Substitutions in an antibody Fv against a PCRF domain-containing protein

The target, a PCRF domain-containing protein or one domain of it, is: MVVTVDDIKAFEKLKLISQIAPVKERISSFERKHGCRLKAFEERLKQLPEDFERWDDFIEWKAYADSLKDLESRLKKIEDATDFRIAPG

The starting Fv is: VH: QVQLVQSGAEVKKPGSSVKVSCKASGGSIRNSMVSWVRQAPGQGLEWMGWIHPFVSYKNYAQKFQGRVIITADESSNTAYMELNSLKSEDTAVYYCAKEGRGGRPGGPRRLTPALGIWGQGTMVTVSS VL: DIVLTQTPLSLPVSLGDQASISCRSSQSLSPSNGAMYFHWYLQKPGQSPKLLIYKVSERASGVPDRFSGSGSGTDFTLKISRVEAEDLGVYFCSQGLSPSNLTFGAGTKLELK

Here is the predicted structure of the unmutated complex.
């Protein structure tokens, strides 16, 4: 059995997609809870009285947003990688 | 488990500055509130301020606003507290303390501003 | 600033006694989750403070069940059901209702008669 470059790319892509899905869901849950996107929420925090619950949500939400950005960058690099042509074996 | 180790005792003259370090091991300071608390000889505890390095969020007690600078260096896993324009009244043990309930880390944690992990303290003596 | 007033400031006990320490806040600590930002610390002689009770009533890791915390609003209590020698030291209450305004009580010294 021959493992191709396309097989390796498909496996790596599926791994990243499986990591991305729960991160997106958590971000969506924060968006539903606060009725806005992360950048708007950050601006709202500056205008509201300081509160541990809102800051705690911002910290977690930002962590997930940063993680998503990293995972999507890694996925794009896999999709952009030069293919090697391997004869069907 | 996270441990906090502070820099050694210092003797300072009035009008000078001191910078106390607080190095963490067994976990990163990036995602925690790190507070500074002082205790004058024979006195109670006095909160000075805190930092959350990940979001670069800081708060200082009103009494120290303008004299205290709290920073963190994530690459060395170290928090710092600098107190300027020292007076004899600033003679105290200075503690760093990290948010936490003690014990083993669990999953994602809500902030509770409970100072569960304390450094050993740094004696700063201000005398002429 | 929110002032926390502890009583008594000194509590002489015999080993085995029940002990009770009160902490009163100058303002209610009852936003929707405000009672959760009230904590107790113990500082034994020559040591750093250690977290004892957090969120009013939750024991920190390794804290024996003879310690219990209760209260709400402005009035909070720490109880020790049977005092042991390792319980001696100074107890501090604290509040963190706002991220910019953390304060401590003046302390209660638990000491032998």

The site is mostly helical. Target Phe52, Trp55, Phe58 and Ile59 offer a hydrophobic surface, accompanied by Asp56, Lys62 and Ala63, with Glu50 and Asp51 in an adjoining loop. Binder residues are marked HC (heavy chain) or LC (light chain), and unmarked residues are the target's. Numbering is sequential along each chain.

All structures and outcomes here are computed predictions, with no experiment behind them. Each step is compared with the parent, the best design so far, and its substitutions are carried forward only if it becomes the new parent.

What does HC R110Q + LC S98Q do in step 1? HC Arg110 forms a salt bridge with Asp56, while LC Ser98 grazes Glu50 and Phe52. The modelled interface deteriorates, and the variant has no reliable pose. Losing the charge pair may contribute, but the two substitutions cannot be separated.

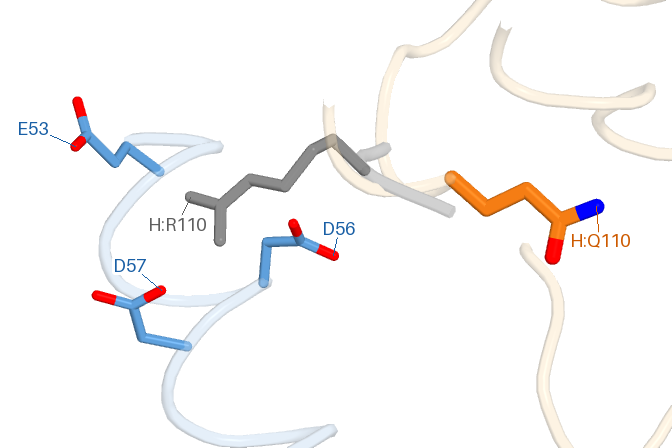
HC R110Q, overlaid on the parent's pose near Glu53, Asp56 and Asp57, with the old side chain gray, the new one orange and target residues blue. Here and below, any dashes link polar atoms that lie close in one sampled model; a bond that most other predictions lack is treated as absent in the text.

How does HC F54L + HC P113A + LC G96R fare in step 2? HC Phe54 lies against Ile59, Lys62 and Ala63, HC Pro113 rests on Phe52, and LC Gly96 only brushes that ring. The modelled interface improves, making this the new parent. HC Leu54 contacts Lys62, Ala63 and Asp66, and both HC Ala113 and LC Arg96 pack against Phe52. HC Arg30 gains a salt bridge to Asp66, though HC Tyr57 loses its hydrogen bonds to Glu50 and Trp55. Fuller enclosure of Phe52 may help, but the credit is shared.

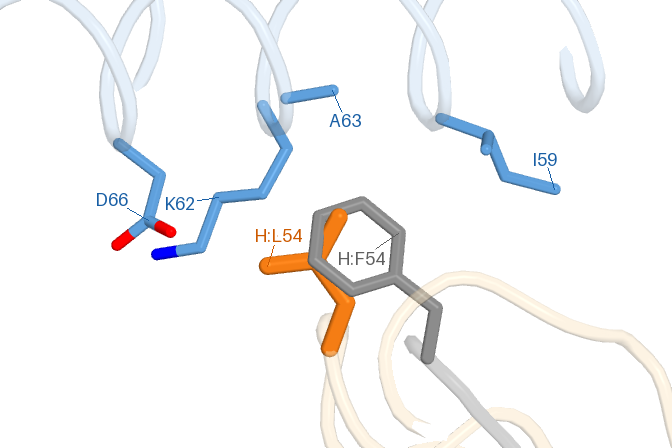
HC F54L beside Ile59, Lys62, Ala63 and Asp66.

What follows from HC R30Y + HC L111F in step 3? HC Arg30 pairs with Asp66, and HC Leu111 touches Phe52 and Asp56, with a backbone hydrogen bond to the latter. The modelled interface deteriorates sharply, leaving no trustworthy pose. Tyrosine cannot replace the charge, and phenylalanine may crowd the helix; either could be responsible.

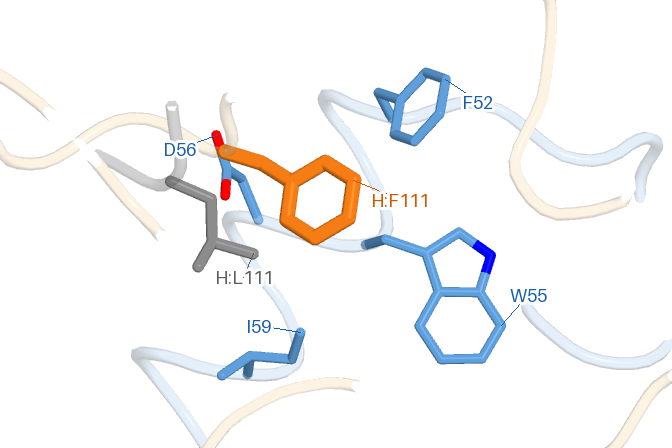
HC L111F near Phe52, Trp55, Asp56 and Ile59.

Where does HC R110L + HC L111P + LC P99T lead in step 4? HC Arg110 now pairs with Glu53, Asp56, Asp57 and Glu60, HC Leu111 sits on Phe52 and Asp56, and LC Pro99 lies against Glu50, Phe52 and Trp55. The result is a deterioration of the modelled interface. LC Thr99 adds hydrogen bonding to Glu50, but both new HC residues merely skim Asp56. Proline has no backbone NH to donate and leucine no charge, so the losses in CDR-H3 plausibly outweigh that gain.

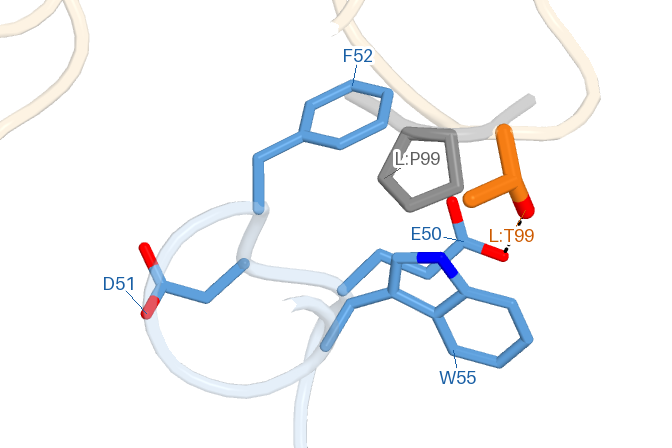
LC P99T with Glu50, Asp51, Phe52 and Trp55.

What is the effect of HC R30H + LC S98D in step 5? HC Arg30 bridges to Asp66, and LC Ser98 hydrogen-bonds to Glu50. A large deterioration follows, with no dependable model of the interface. Histidine is shorter than arginine and mostly neutral, while aspartate could repel Glu50, so both are suspects.

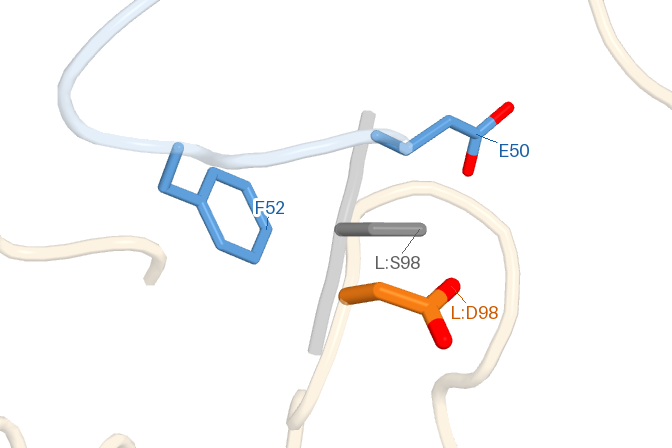
LC S98D near Glu50 and Phe52.

What happens with HC V55F + HC R110H + LC P99F in step 6? HC Val55 nestles among Trp55, Phe58, Ile59 and Lys62, HC Arg110 engages the acidic cluster around Asp56, and LC Pro99 meets Glu50, Phe52 and Trp55. The modelled interface deteriorates severely, and the binder cannot be placed with confidence. Large rings may not fit where compact residues sat, although the lost charge confounds that reading.

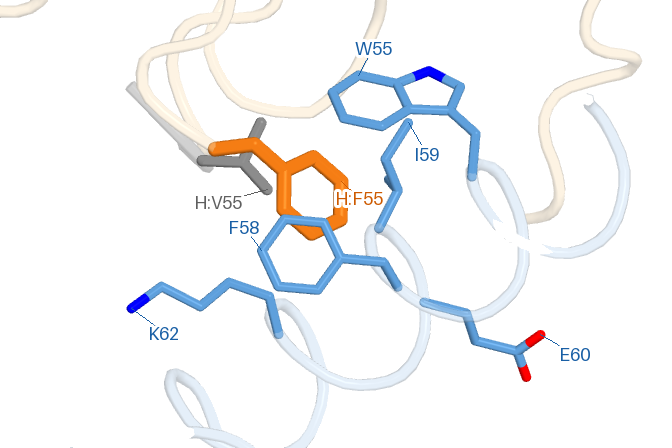
HC V55F, overlaid on the parent's pose among Trp55, Phe58, Ile59 and Lys62.

What does LC S98Q do alone in step 7? The serine touches Glu50 and hydrogen-bonds to it. The modelled interface deteriorates. LC Gln98 hardly reaches Glu50, and the salt bridges from HC Arg101 to Asp56 and from HC Arg110 to Glu53 disappear. The longer side chain seems to suit this parent's local geometry less well.

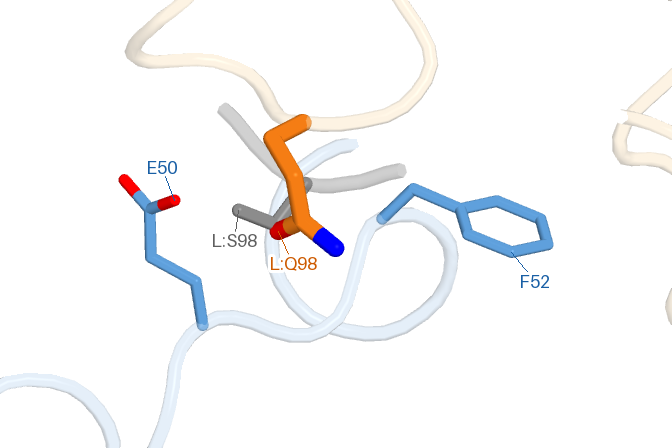
LC S98Q beside Glu50 and Phe52.

How does the complex respond to HC Y57R in step 8? The tyrosine hydrogen-bonds to Glu42 and lies against it, Trp55 and Phe58. Here the modelled interface improves, and the variant becomes the parent. HC Arg57 keeps only the packing on Trp55, so the contacts alone do not explain the gain. A positive side chain may suit a spot with both an aromatic ring and an acid nearby.

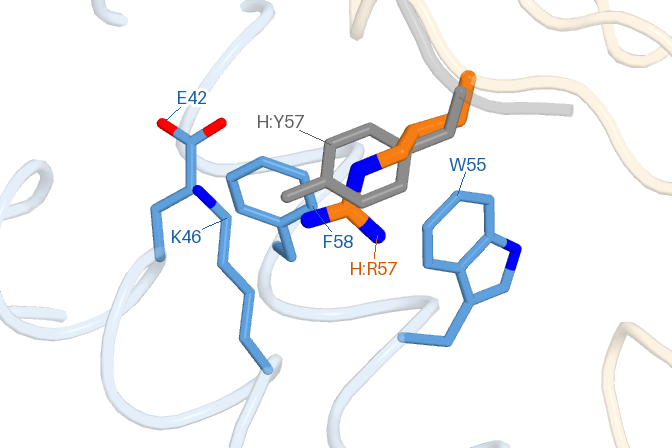
HC Y57R among Glu42, Lys46, Trp55 and Phe58.

What comes of HC N31L in step 9? The asparagine lightly touches Ile59 and Ala63. The modelled interface deteriorates. HC Leu31 makes no lasting contact, so the added hydrophobic surface apparently finds no partner; the cause is otherwise unclear.

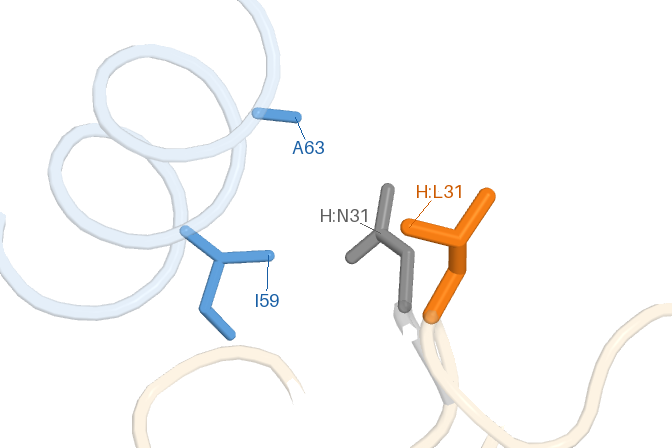
HC N31L near Ile59 and Ala63.

How does LC S98Q behave in step 10, now that the parent carries HC Arg57? The serine again hydrogen-bonds to Glu50. This time the modelled interface holds about level, and the parent stays. LC Gln98 packs against Glu50 without the hydrogen bond, while HC Leu54 gains contact with Ile59 and HC Arg101 loses its bridge to Asp56. The cost of this substitution appears to depend on its background.

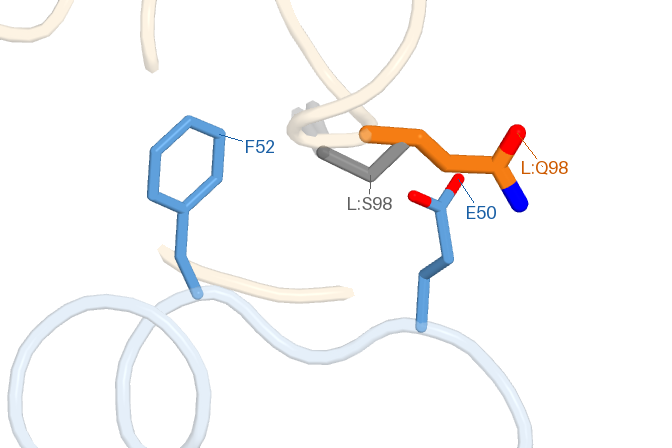
LC S98Q with Glu50 and Phe52.

What does HC E99G + HC R110Q bring in step 11? HC Glu99 grazes Phe52, and HC Arg110 pairs with Asp56, Asp57 and Glu60 while lying near the like-charged Arg26. The modelled interface improves, and this design takes over as parent. Neither new residue keeps a steady contact, and HC Leu111 loses its hold on Phe52 and its backbone bond to Asp56. However, HC Met33 gains packing on Phe52, HC His52 meets Trp55, and HC Asn59 hydrogen-bonds to Glu50. Removing an acid and freeing the loop may let the binder settle against the aromatics. Neither substitution is isolated, but HC Arg110 is dispensable in this setting.

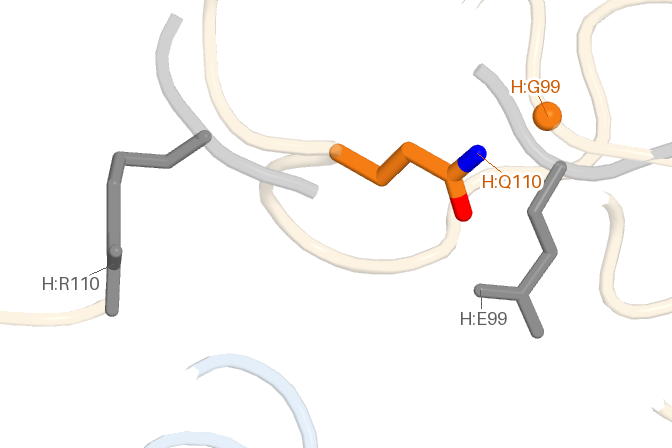
HC E99G + HC R110Q, with the old binder overlaid on the new pose and no target residue near enough to draw.

What is the result of LC L97Y + LC S98Q in step 12? LC Leu97 brushes Phe52, and LC Ser98 rests against Glu50. The modelled interface deteriorates markedly. LC Tyr97 finds no stable contact, LC Gln98 only skims Glu50 and Phe52, and the contacts from HC Met33 to Phe52 and HC Asn59 to Glu50 vanish. Extra bulk may distort CDR-L3.

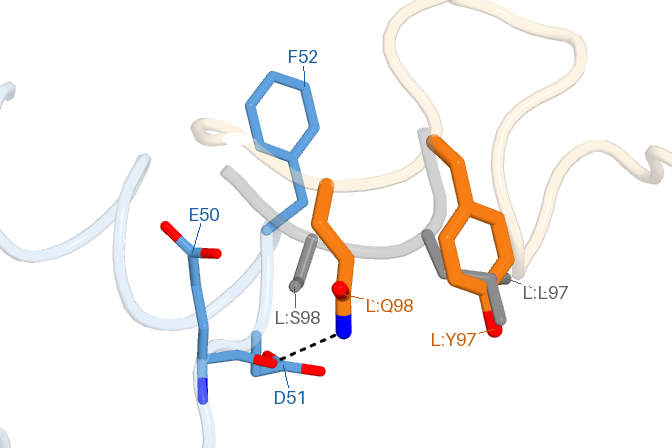
LC L97Y + LC S98Q near Glu50, Asp51 and Phe52.

What about LC P31D in step 13? This CDR-L1 proline has no regular contact with the target. The modelled interface is essentially unchanged. The aspartate makes none either, probably lying too far away for its charge to matter.

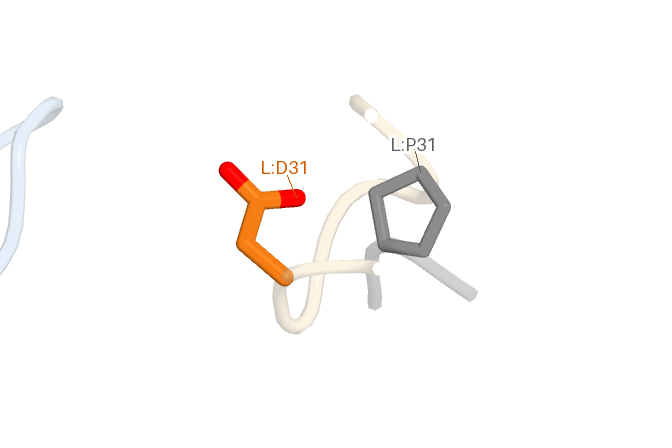
LC P31D, with no target residue near enough to draw.

How does HC R109H + LC S98H turn out in step 14? HC Arg109 touches Asp56 and forms salt bridges with Asp57 and Glu60, while LC Ser98 contacts Glu50. The deterioration in the modelled interface is large. Both histidines make only glancing contacts, and HC Val55 loses Phe58, Ile59 and Lys62. Losing the charged anchor may loosen the wider fit, though the LC substitution could also contribute.

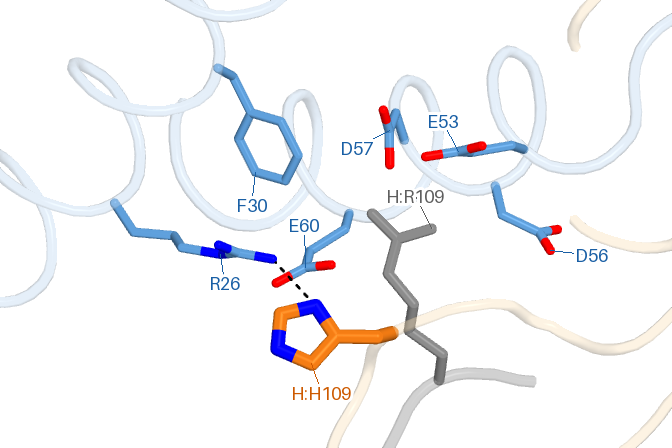
HC R109H near Arg26, Asp56, Asp57 and Glu60.

What do we get from HC M33E + HC G100D + LC A35N in step 15? HC Met33 lies on Phe52 and Trp55, and the other positions have no steady contact. The modelled interface stays much the same, so the parent is retained. None of the new residues engages the target consistently, and HC His52 leaves Trp55. The contacts do not explain why these losses cost so little.

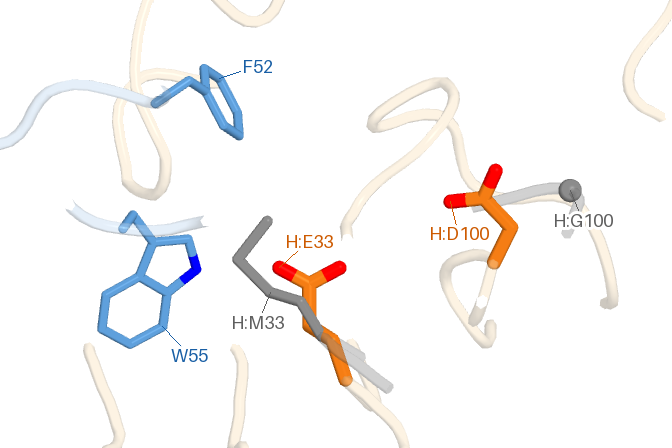
HC M33E + HC G100D with Phe52 and Trp55.

What does HC G106M + HC R109Y + LC P99H produce in step 16? HC Gly106 grazes Tyr64, HC Arg109 pairs with Asp57 and Glu60, and LC Pro99 spans Glu50, Asp51, Phe52 and Trp55. The modelled interface deteriorates as the pose shifts. HC Met106 reaches Glu60, Ala63 and Tyr64, and LC His99 hydrogen-bonds to Glu50. But HC Tyr109 disengages, and both LC His99 and HC Met33 are off Phe52. New peripheral contacts seem not to repay the lost salt bridges and central packing.

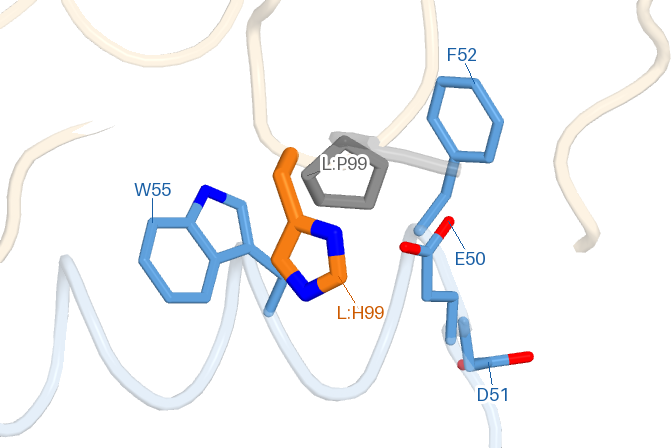
LC P99H among Glu50, Asp51, Phe52 and Trp55.

How does HC N31H + HC T112Y + LC R96Q compare in step 17? HC Asn31 skims Ile59 and Ala63, HC Thr112 skims Phe52, and LC Arg96 packs against Phe52. The modelled interface deteriorates greatly. HC His31 meets Ala63 and LC Gln96 stays on Phe52, but HC Tyr112 has no steady contact and HC Met33 loses Phe52. The surroundings of that ring may be disturbed, though the contacts poorly explain so large a drop.

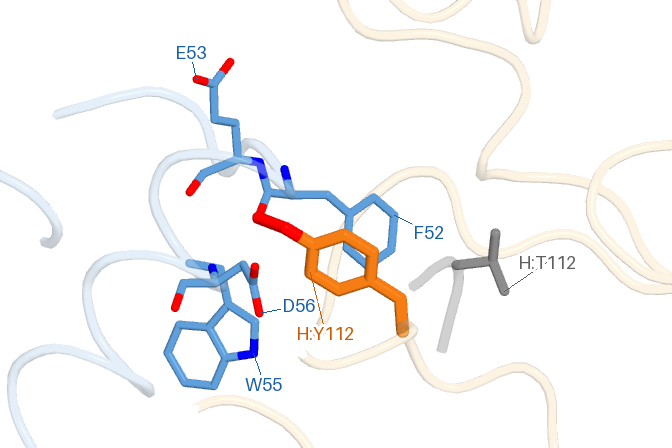
HC T112Y near Phe52, Glu53, Trp55 and Asp56, with the old binder overlaid on the new pose.

What happens to HC T112N + LC L97F + LC S100E in step 18? HC Thr112 and LC Leu97 lightly touch Phe52, while LC Ser100 hydrogen-bonds to Glu50, including through backbone. The modelled interface deteriorates steeply, and no credible pose emerges. Glutamate facing Glu50 could be repelled, and the other substitutions may upset the loops around Phe52.

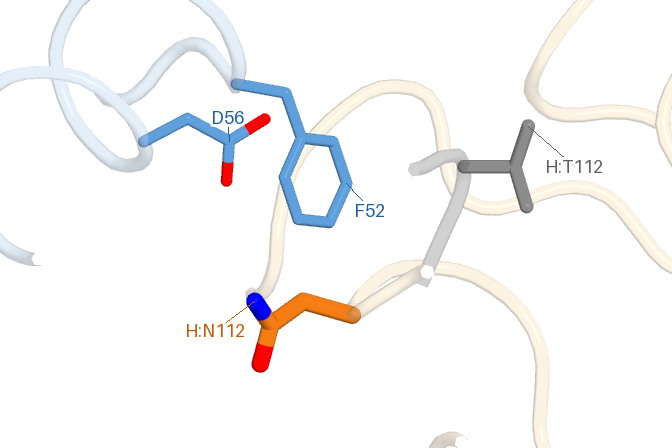
HC T112N, overlaid on the parent's pose near Phe52 and Asp56.

The best design is therefore that of step 11, carrying HC F54L + HC Y57R + HC E99G + HC R110Q + HC P113A + LC G96R. Its modelled interface is greatly improved over the start, although predicted with only moderate confidence.

Its sequence is: VH: QVQLVQSGAEVKKPGSSVKVSCKASGGSIRNSMVSWVRQAPGQGLEWMGWIHPLVSRKNYAQKFQGRVIITADESSNTAYMELNSLKSEDTAVYYCAKGGRGGRPGGPRQLTAALGIWGQGTMVTVSS VL: DIVLTQTPLSLPVSLGDQASISCRSSQSLSPSNGAMYFHWYLQKPGQSPKLLIYKVSERASGVPDRFSGSGSGTDFTLKISRVEAEDLGVYFCSQRLSPSNLTFGAGTKLELK

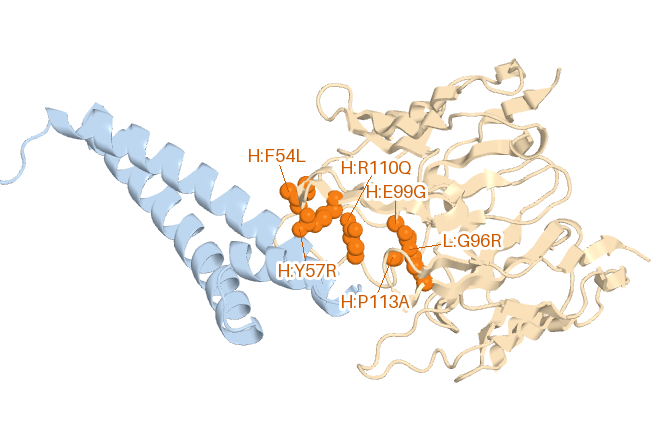
The whole final complex, with the target pale blue, the binder pale orange and the side chains that differ from the start as orange spheres.

The predictions favor close packing around the target's Phe52 and Trp55. HC Ala113, LC Tyr37 and LC Arg96 surround Phe52, HC Trp50 and HC His52 meet Trp55, and LC Pro99 touches both, as does the apparently replaceable HC Met33. Compact aliphatic residues, HC Val55 and HC Leu54, cover the helix from Trp55 to Ala63.

Around this core, they favor arginines that reach the target's acids: HC Arg30 to Asp66, HC Arg109 to Asp57 and Glu60, and HC Arg57, which in the final model pairs with Glu42. Glu50 suits small, neutral polar partners such as HC Asn59, LC Ser98 and LC Ser100.

The models argue against acids facing Glu50, bulky rings at HC 55, 111 and 112 or LC 97 to 99, and removing HC Arg30 or HC Arg109. These warnings come from combined substitutions and are tentative for any single position. Salt bridges alone are an unreliable guide, since the best predicted design gives up those of HC Arg110 while gaining contact with the aromatic core.